# Tuning a minibinder against an HxlR-type helix-turn-helix protein

A lone tryptophan, the only one in the target, marks a mostly helical site rich in leucines and dotted with glutamates. The target is an HTH hxlR-type domain-containing protein from Actinomycetes, and its partner is a 75-residue minibinder.

Target sequence: MTDQATDTQTPAPNVLSAACSSRVALQEVTGRWGGLTILALEQTESPLRFSEIRRQVEGVSDRMLSQTLSKLERDGMIERTVHSSIPPHVDYHLTPLGLKIAEPLRLLAGTVEAELAKVLEAQEEFDAKHQDD

Starting binder: SFNLSSFGFKNRFQLLKALFSKFDFFDDDFFDFDDDFIDLLFGPKLSKKAKKRQKKVLKSAFKKAYDEIKRILSS

Predicted complex (target, then binder):
């Protein structure tokens, strides 16, 4: 329910409505846990259970992971599959959209790794020439 | 061979964790890396000029990823 007495909600232009929806999804997939969860799911060949994702996304709490998975599911990035309730068997996998989102995130990491390698190479060349220490 | 341990990262996931900590603050209007983050990634020994170059490279890489994600979500 929206019980805000301060009716300051000026109607947004129609273009801003679509942009706001995309911006929310963008924030969720580029957030720390959303992006890491997407990449964890990309790395595996099979769907993962909650505990398996938690293990790969080191440092995430149960609460944050649950919230992250719920948001990613709502945004269409992952699919939650309930195989059975008794005993409980639930897992998650990337949708085709989730797979498309994972690629630019992975390429960003690759670019940074390439730059780190260039710095290391330059340092090794300098050290070989000068033999300091 | 490239070795992330030389930069204090145990594996690729630790690098991703550091990168995504800055992605939370990314915005089309403002995108800035401070020297502390460059020192975290590349070590503190880079010259002022080298740090400036790396900031530019990182800004371009983050913007490229951000814009591609926006494009995918808008299509």
């Amino acid at each position: 329910m929206t019980d805000q007495a301060t009716d300051t909600q000026t109607p947004a232009p129609n273009v801003l409505s679509a942009a706001c929806s995309s911006r929310v999804a963008l924030q969720e997939v580029t957030g720390r846990w959303g992006g890491l969860t997407i990449l964890a799911l990309e790395q595996t060949e099979s769907p993962l259970r909650f505990s398996e994702i938690r293990r790969q996304v080191e440092g995430v709490s149960d609460r944050m992971l649950s919230q992250t998975l719920s948001k990613l599911e709502r945004d269409g990035m992952i699919e939650r599959t309930v195989h059975s309730s008794i005993p409980p068997h639930v897992d998650y996998h990337l949708t085709p959209l989730g797979l498309k989102i994972a690629e630019p995130l992975r390429l960003l990491a690759g670019t940074v790794e390439a730059e780190l390698a260039k710095v290391l190479e330059a340092q090794e060349e300098f050290d070989a020439k000068h033999q300091d220490d | 061979s490239f070795n992330l341990s030389s930069f204090g990262f145990k594996n690729r996931f630790q690098l991703l964790k550091a990168l995504f900590s800055k992605f939370d603050f990314f915005d089309d209007d403002f995108f800035d890396f401070d020297d502390d983050f460059i020192d975290l990634l590349f070590g503190p020994k880079l010259s002022k000029k080298a740090k400036k170059r790396q900031k530019k490279v990182l800004k371009s890489a983050f913007k490229k990823a951000y814009d591609e994600i926006k494009r995918i979500l808008s299509s």

All structures and binding effects here are computed, and none is measured. Each trial makes one mutation in the binder and is compared with the running best, initially the starting design.

## 1. Asp24Glu

Asp24, in binder helix 1, touches target Gly31 and hydrogen-bonds to the backbone of target Arg32. Provided Asp24Glu is present, the binder's hold is predicted to tighten, and this becomes the running best.

Glu24 keeps the Gly31 contact, but this model lacks both the Arg32 bond and one from binder Arg12 to the backbone of target Arg106. The contacts don't explain the gain.

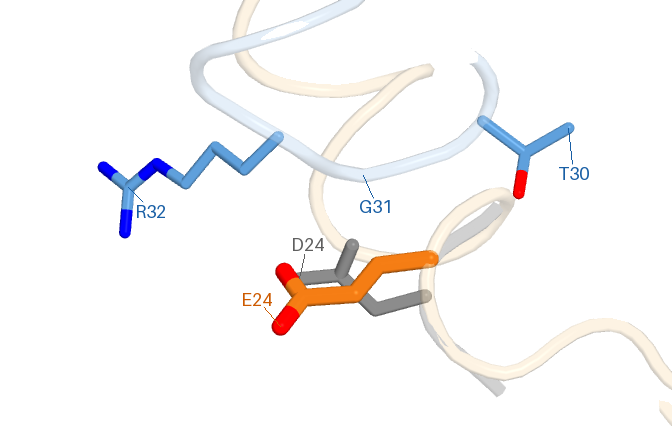
Asp24Glu, with the old side chain gray, the new one orange, and target Thr30, Gly31 and Arg32 blue. Throughout, dashed lines are the polar contacts of just the one model drawn; only those that persist from model to model count as bonds in the text.

## 2. Ile72Asp

Ile72, in binder helix 3, rests against target Lys100, Ile101 and Pro104. The predicted effect of Ile72Asp on affinity is severely detrimental, so Ile72 stays.

The variant cannot be placed reliably on the target. Burying a carboxylate against this largely nonpolar patch probably costs too much desolvation.

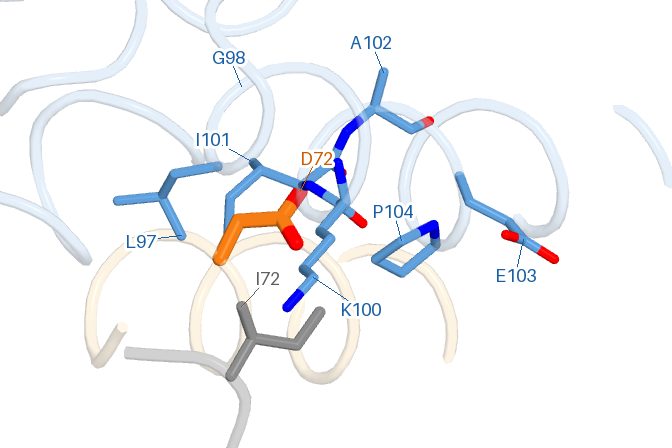
Ile72Asp overlaid on the earlier pose, near target Lys100, Ile101 and Pro104.

## 3. Leu73Gln

Binder Leu73 contacts target Ala25, Leu26 and Ile101, with a backbone hydrogen bond to target Ser22. In this binder, Leu73Gln sharply reduces predicted binding and is dropped.

No dependable binding mode emerges. Glutamine is close to leucine in size, so the likely problem is a polar amide among hydrocarbon side chains.

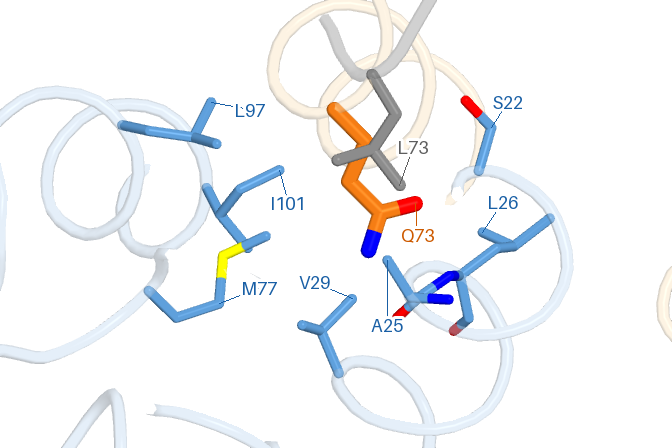
Leu73Gln overlaid on the earlier pose, near target Ser22, Ala25, Leu26 and Ile101.

## 4. Lys17Arg

Lys17, in binder helix 1, lies against target Leu36 and hydrogen-bonds to the backbone of target Glu58. When Lys17Arg is modeled, the complex is essentially unaffected, and Lys17 remains.

Arginine makes both contacts too, presumably because either residue offers a long aliphatic stem tipped with a hydrogen-bond donor.

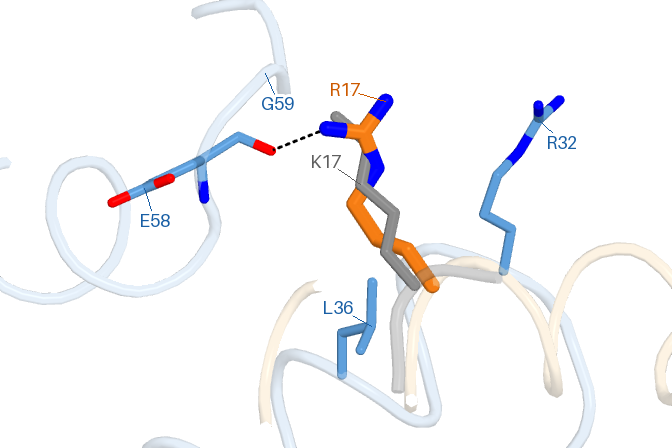
Lys17Arg with target Arg32, Leu36, Glu58 and Gly59.

## 5. Leu19Ile

Leu19, in binder helix 1, touches target Val112. With Leu19Ile present, the hold is expected to tighten, making Leu19Ile/Asp24Glu the running best.

Ile19 reaches target Leu108 as well as Val112, so branching nearer the backbone may fit this surface better. Elsewhere, binder Lys17 gains target Trp33 and loses its Glu58 bond, while binder Leu16 eases off target Leu39.

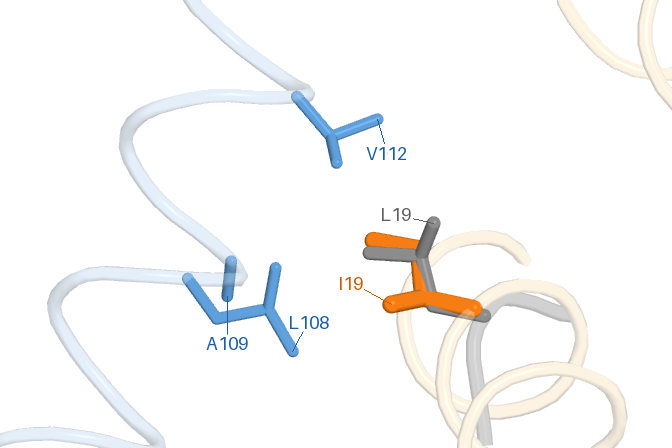
Leu19Ile with target Leu108, Ala109 and Val112.

## 6. Phe2Leu

Phe2, in the binder's N-terminal loop, touches target Ala117. No appreciable effect on affinity is expected from Phe2Leu, so it isn't kept.

Leu2 meets target Glu113, Leu116 and Ala117, while binder Leu15 loses Glu113. The aromatic ring appears dispensable here.

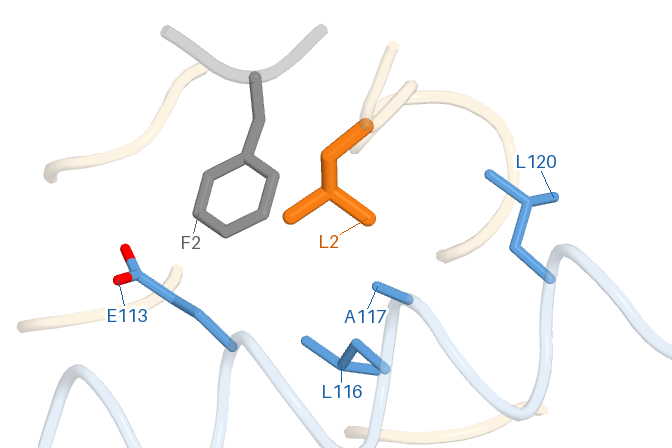
Phe2Leu with target Glu113, Leu116, Ala117 and Leu120.

## 7. Gln54Leu

Gln54, in binder helix 3, hydrogen-bonds to target Glu115. In this binder, Gln54Leu reduces predicted binding, and glutamine stays.

Leu54 lies against target Glu115 and Val119 but cannot donate a hydrogen bond. Crowding a carboxylate while removing its polar partner probably causes the loss, despite new bonds from binder Lys10 and Lys17 to target Glu58.

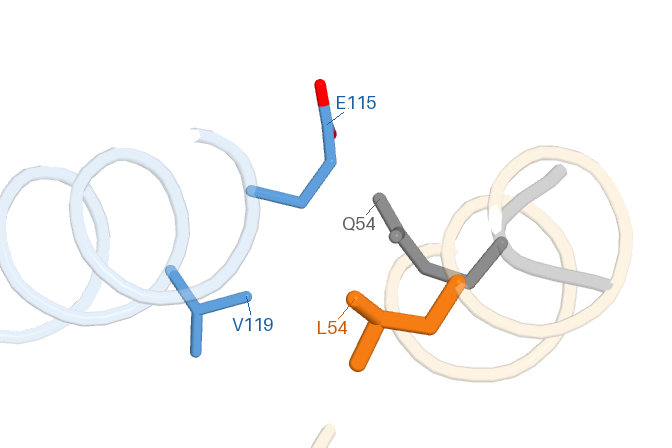
Gln54Leu with target Glu115 and Val119.

## 8. Ile19Val

Binder Ile19 sits against target Leu108 and Val112. When Ile19Val is modeled, the complex is about as stable as before, so Ile19 carries forward.

Valine keeps both contacts despite being smaller. Like isoleucine, and unlike leucine, it is beta-branched, which suggests that shape matters more than bulk here.

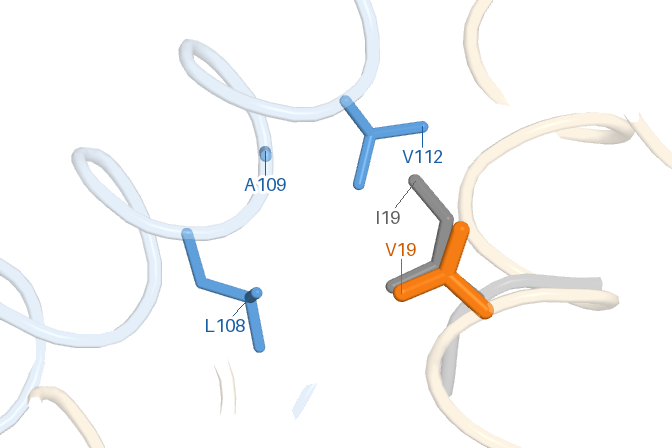
Ile19Val with target Leu108, Ala109 and Val112.

## 9. Ile69Ala

Ile69, in binder helix 3, nestles among target Leu26, Ile101, Pro104 and Leu105. Once Ile69Ala is present, the predicted hold loosens drastically, and the mutation is discarded.

The variant has no trustworthy pose to inspect. Alanine is nonpolar and suits helices, but is probably too small to fill this pocket.

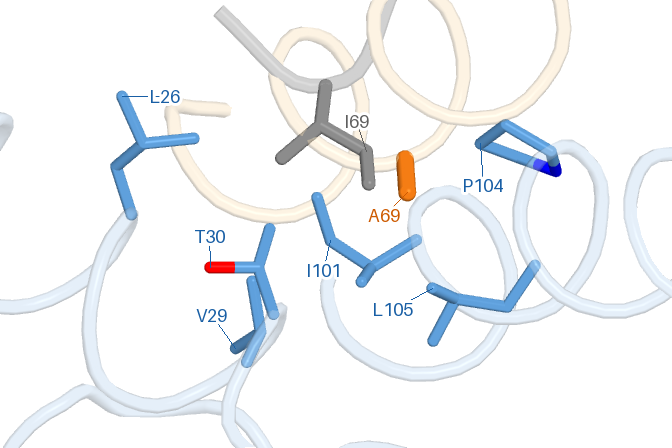
Ile69Ala overlaid on the earlier pose, near target Leu26, Ile101, Pro104 and Leu105.

## 10. Ser74Asn

Ser74, near the end of binder helix 3, has no consistent target contact. The expected effect of Ser74Asn on affinity is negligible, so serine remains.

Asn74 hydrogen-bonds to target Ser22, while binder Phe13 and Lys17 lose target Gln56 and Trp33, respectively. A peripheral hydrogen bond may do little more than replace one to water.

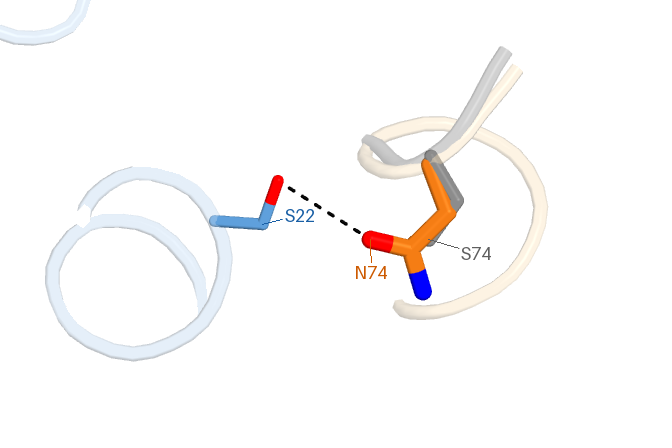
Ser74Asn with target Ser22.

## 11. Phe7Ala

Phe7, in the binder's N-terminal loop, leans on target Leu116 and Leu120. In this binder, Phe7Ala leaves predicted binding about the same and isn't adopted.

Ala7 makes no lasting contact with the target, which suggests that the ring's packing contributes little overall.

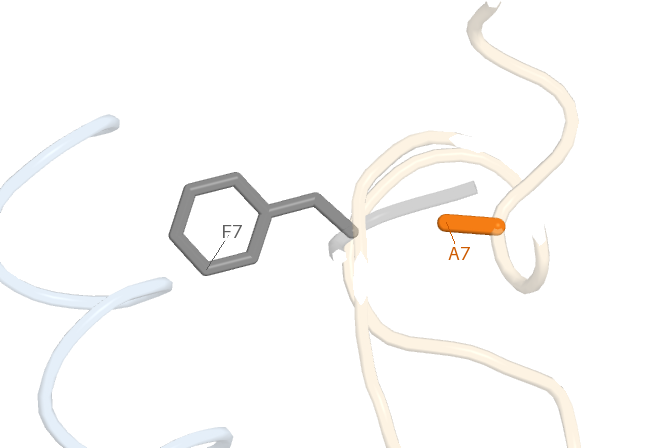
Phe7Ala, with the old binder overlaid on the new pose.

## 12. Phe20Met

Phe20, in binder helix 1, fits against target Gly35, Leu36, Leu39 and Leu105. When Phe20Met is modeled, the complex's stability hardly changes, and Phe20 stays.

Met20 contacts target Thr30, Leu36 and Leu105, and binder Ile19 picks up target Ala109. A flexible hydrophobic chain seems an adequate substitute for the ring.

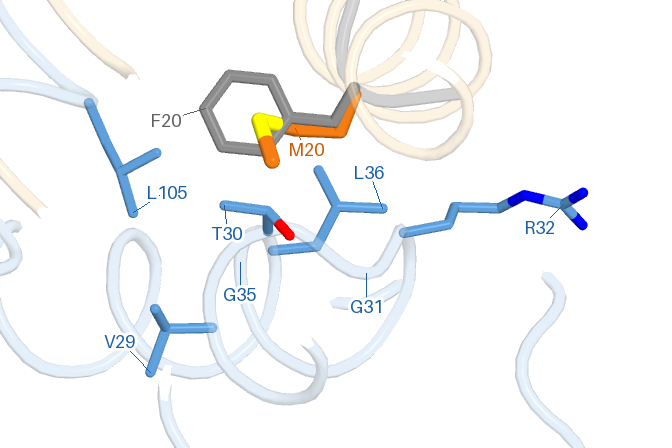
Phe20Met with target Thr30, Gly35, Leu36 and Leu105.

## 13. Phe7Leu

Binder Phe7 again starts against target Leu116 and Leu120. With Phe7Leu present, the grip is predicted to hold steady, leaving the running best unchanged.

Leu7 keeps both contacts. Since alanine fares similarly without them, this position probably has little influence on binding.

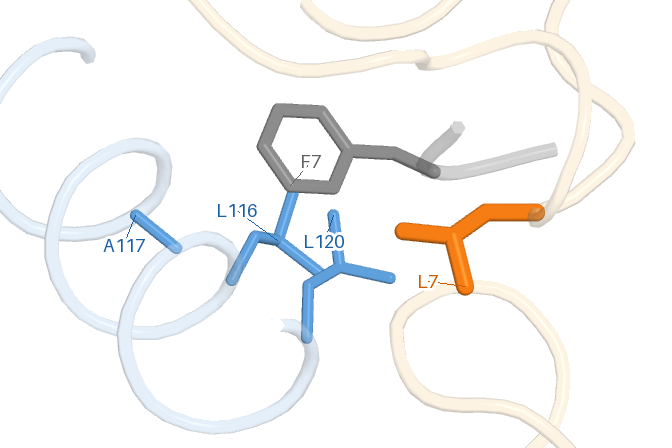
Phe7Leu with target Leu116, Ala117 and Leu120.

## 14. Phe20Tyr

This mutation adds a hydroxyl to binder Phe20, whose ring meets target Gly35, Leu36, Leu39 and Leu105. The computed effect on affinity is strongly detrimental, so it is rejected.

Tyr20 leaves those partners for target Thr30, Gly31 and Arg32, hydrogen-bonding to the Thr30 backbone. The pocket accepts phenylalanine or methionine but apparently cannot house the hydroxyl, and the new bond seems poor compensation.

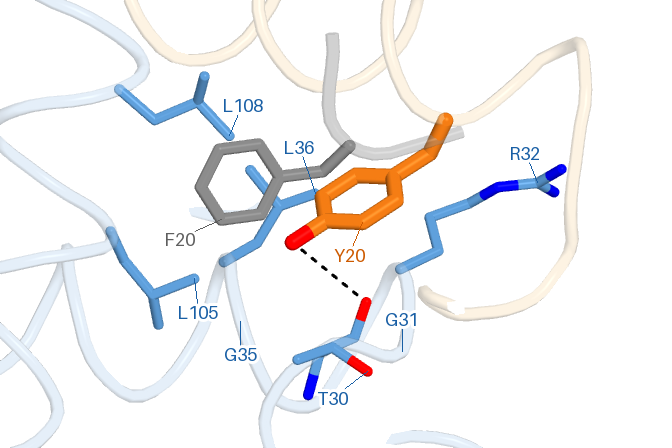
Phe20Tyr with target Thr30, Gly31, Arg32, Leu36 and Leu105.

## 15. Leu16Arg

Leu16, in binder helix 1, only grazes target Leu36, Leu39 and Ala109. In this binder, Leu16Arg does not noticeably alter predicted binding and isn't retained.

Arg16 touches Ala109 and forms a salt bridge with target Glu113. The cost of desolvating the charges may cancel their attraction.

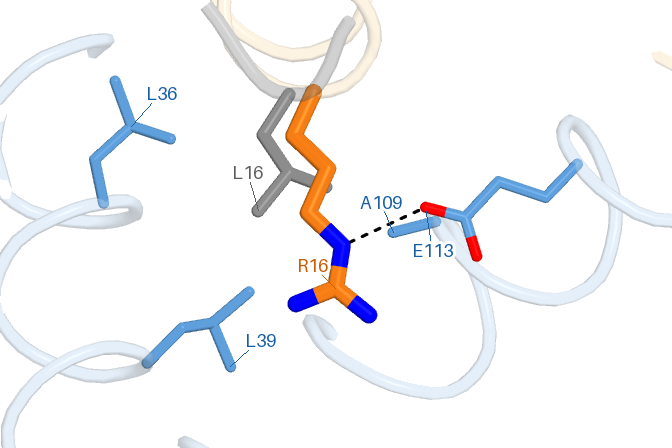
Leu16Arg with target Leu36, Leu39, Ala109 and Glu113.

## 16. Leu16Val

This mutation shortens binder Leu16, which brushes target Leu36, Leu39 and Ala109. When Leu16Val is modeled, the complex is largely unaffected, so leucine stays.

Val16 contacts Leu36 and Ala109. With leucine, arginine and valine all comparable, the position looks permissive.

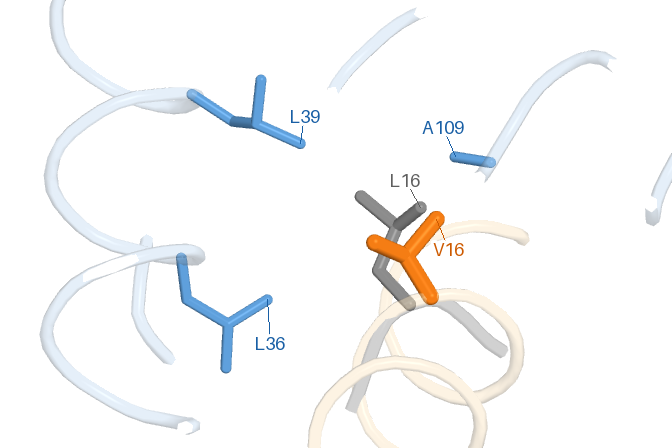
Leu16Val with target Leu36, Leu39 and Ala109.

## The overall best and what this target wants

The best design is Leu19Ile/Asp24Glu, predicted to bind better than the start, with a confidently modeled interface.

Final binder: SFNLSSFGFKNRFQLLKAIFSKFEFFDDDFFDFDDDFIDLLFGPKLSKKAKKRQKKVLKSAFKKAYDEIKRILSS

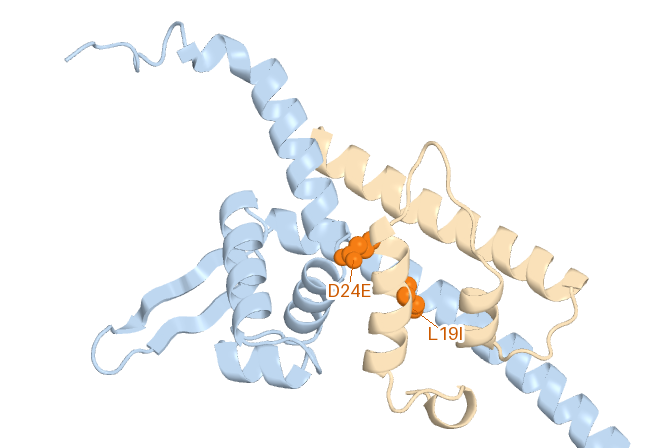
The whole final complex, with the target pale blue, the binder pale orange and the Leu19Ile/Asp24Glu side chains as orange spheres.

The predictions favor substantial aliphatic side chains at binder positions 69, 72 and 73, covering the target patch around Leu26, Ile101 and Pro104. On helix 1, they favor phenylalanine or methionine at 20, facing target Leu36 and Leu105, and isoleucine or valine at 19, facing target Leu108 and Val112.

Among the polar contacts, they favor a hydrogen-bond donor such as glutamine at binder position 54, opposite target Glu115. Glutamate beats aspartate at 24 for unclear reasons, and in the final model it does hydrogen-bond to the backbone of target Arg32. Binder positions 2, 7, 16, 17 and 74 tolerate the substitutions tried, and a new salt bridge or hydrogen bond there brings no predicted gain.

Above all, the predictions argue against disturbing the binder's hydrophobic anchors: avoid a small side chain at 69, an acid at 72, an amide at 73 or a ring hydroxyl at 20.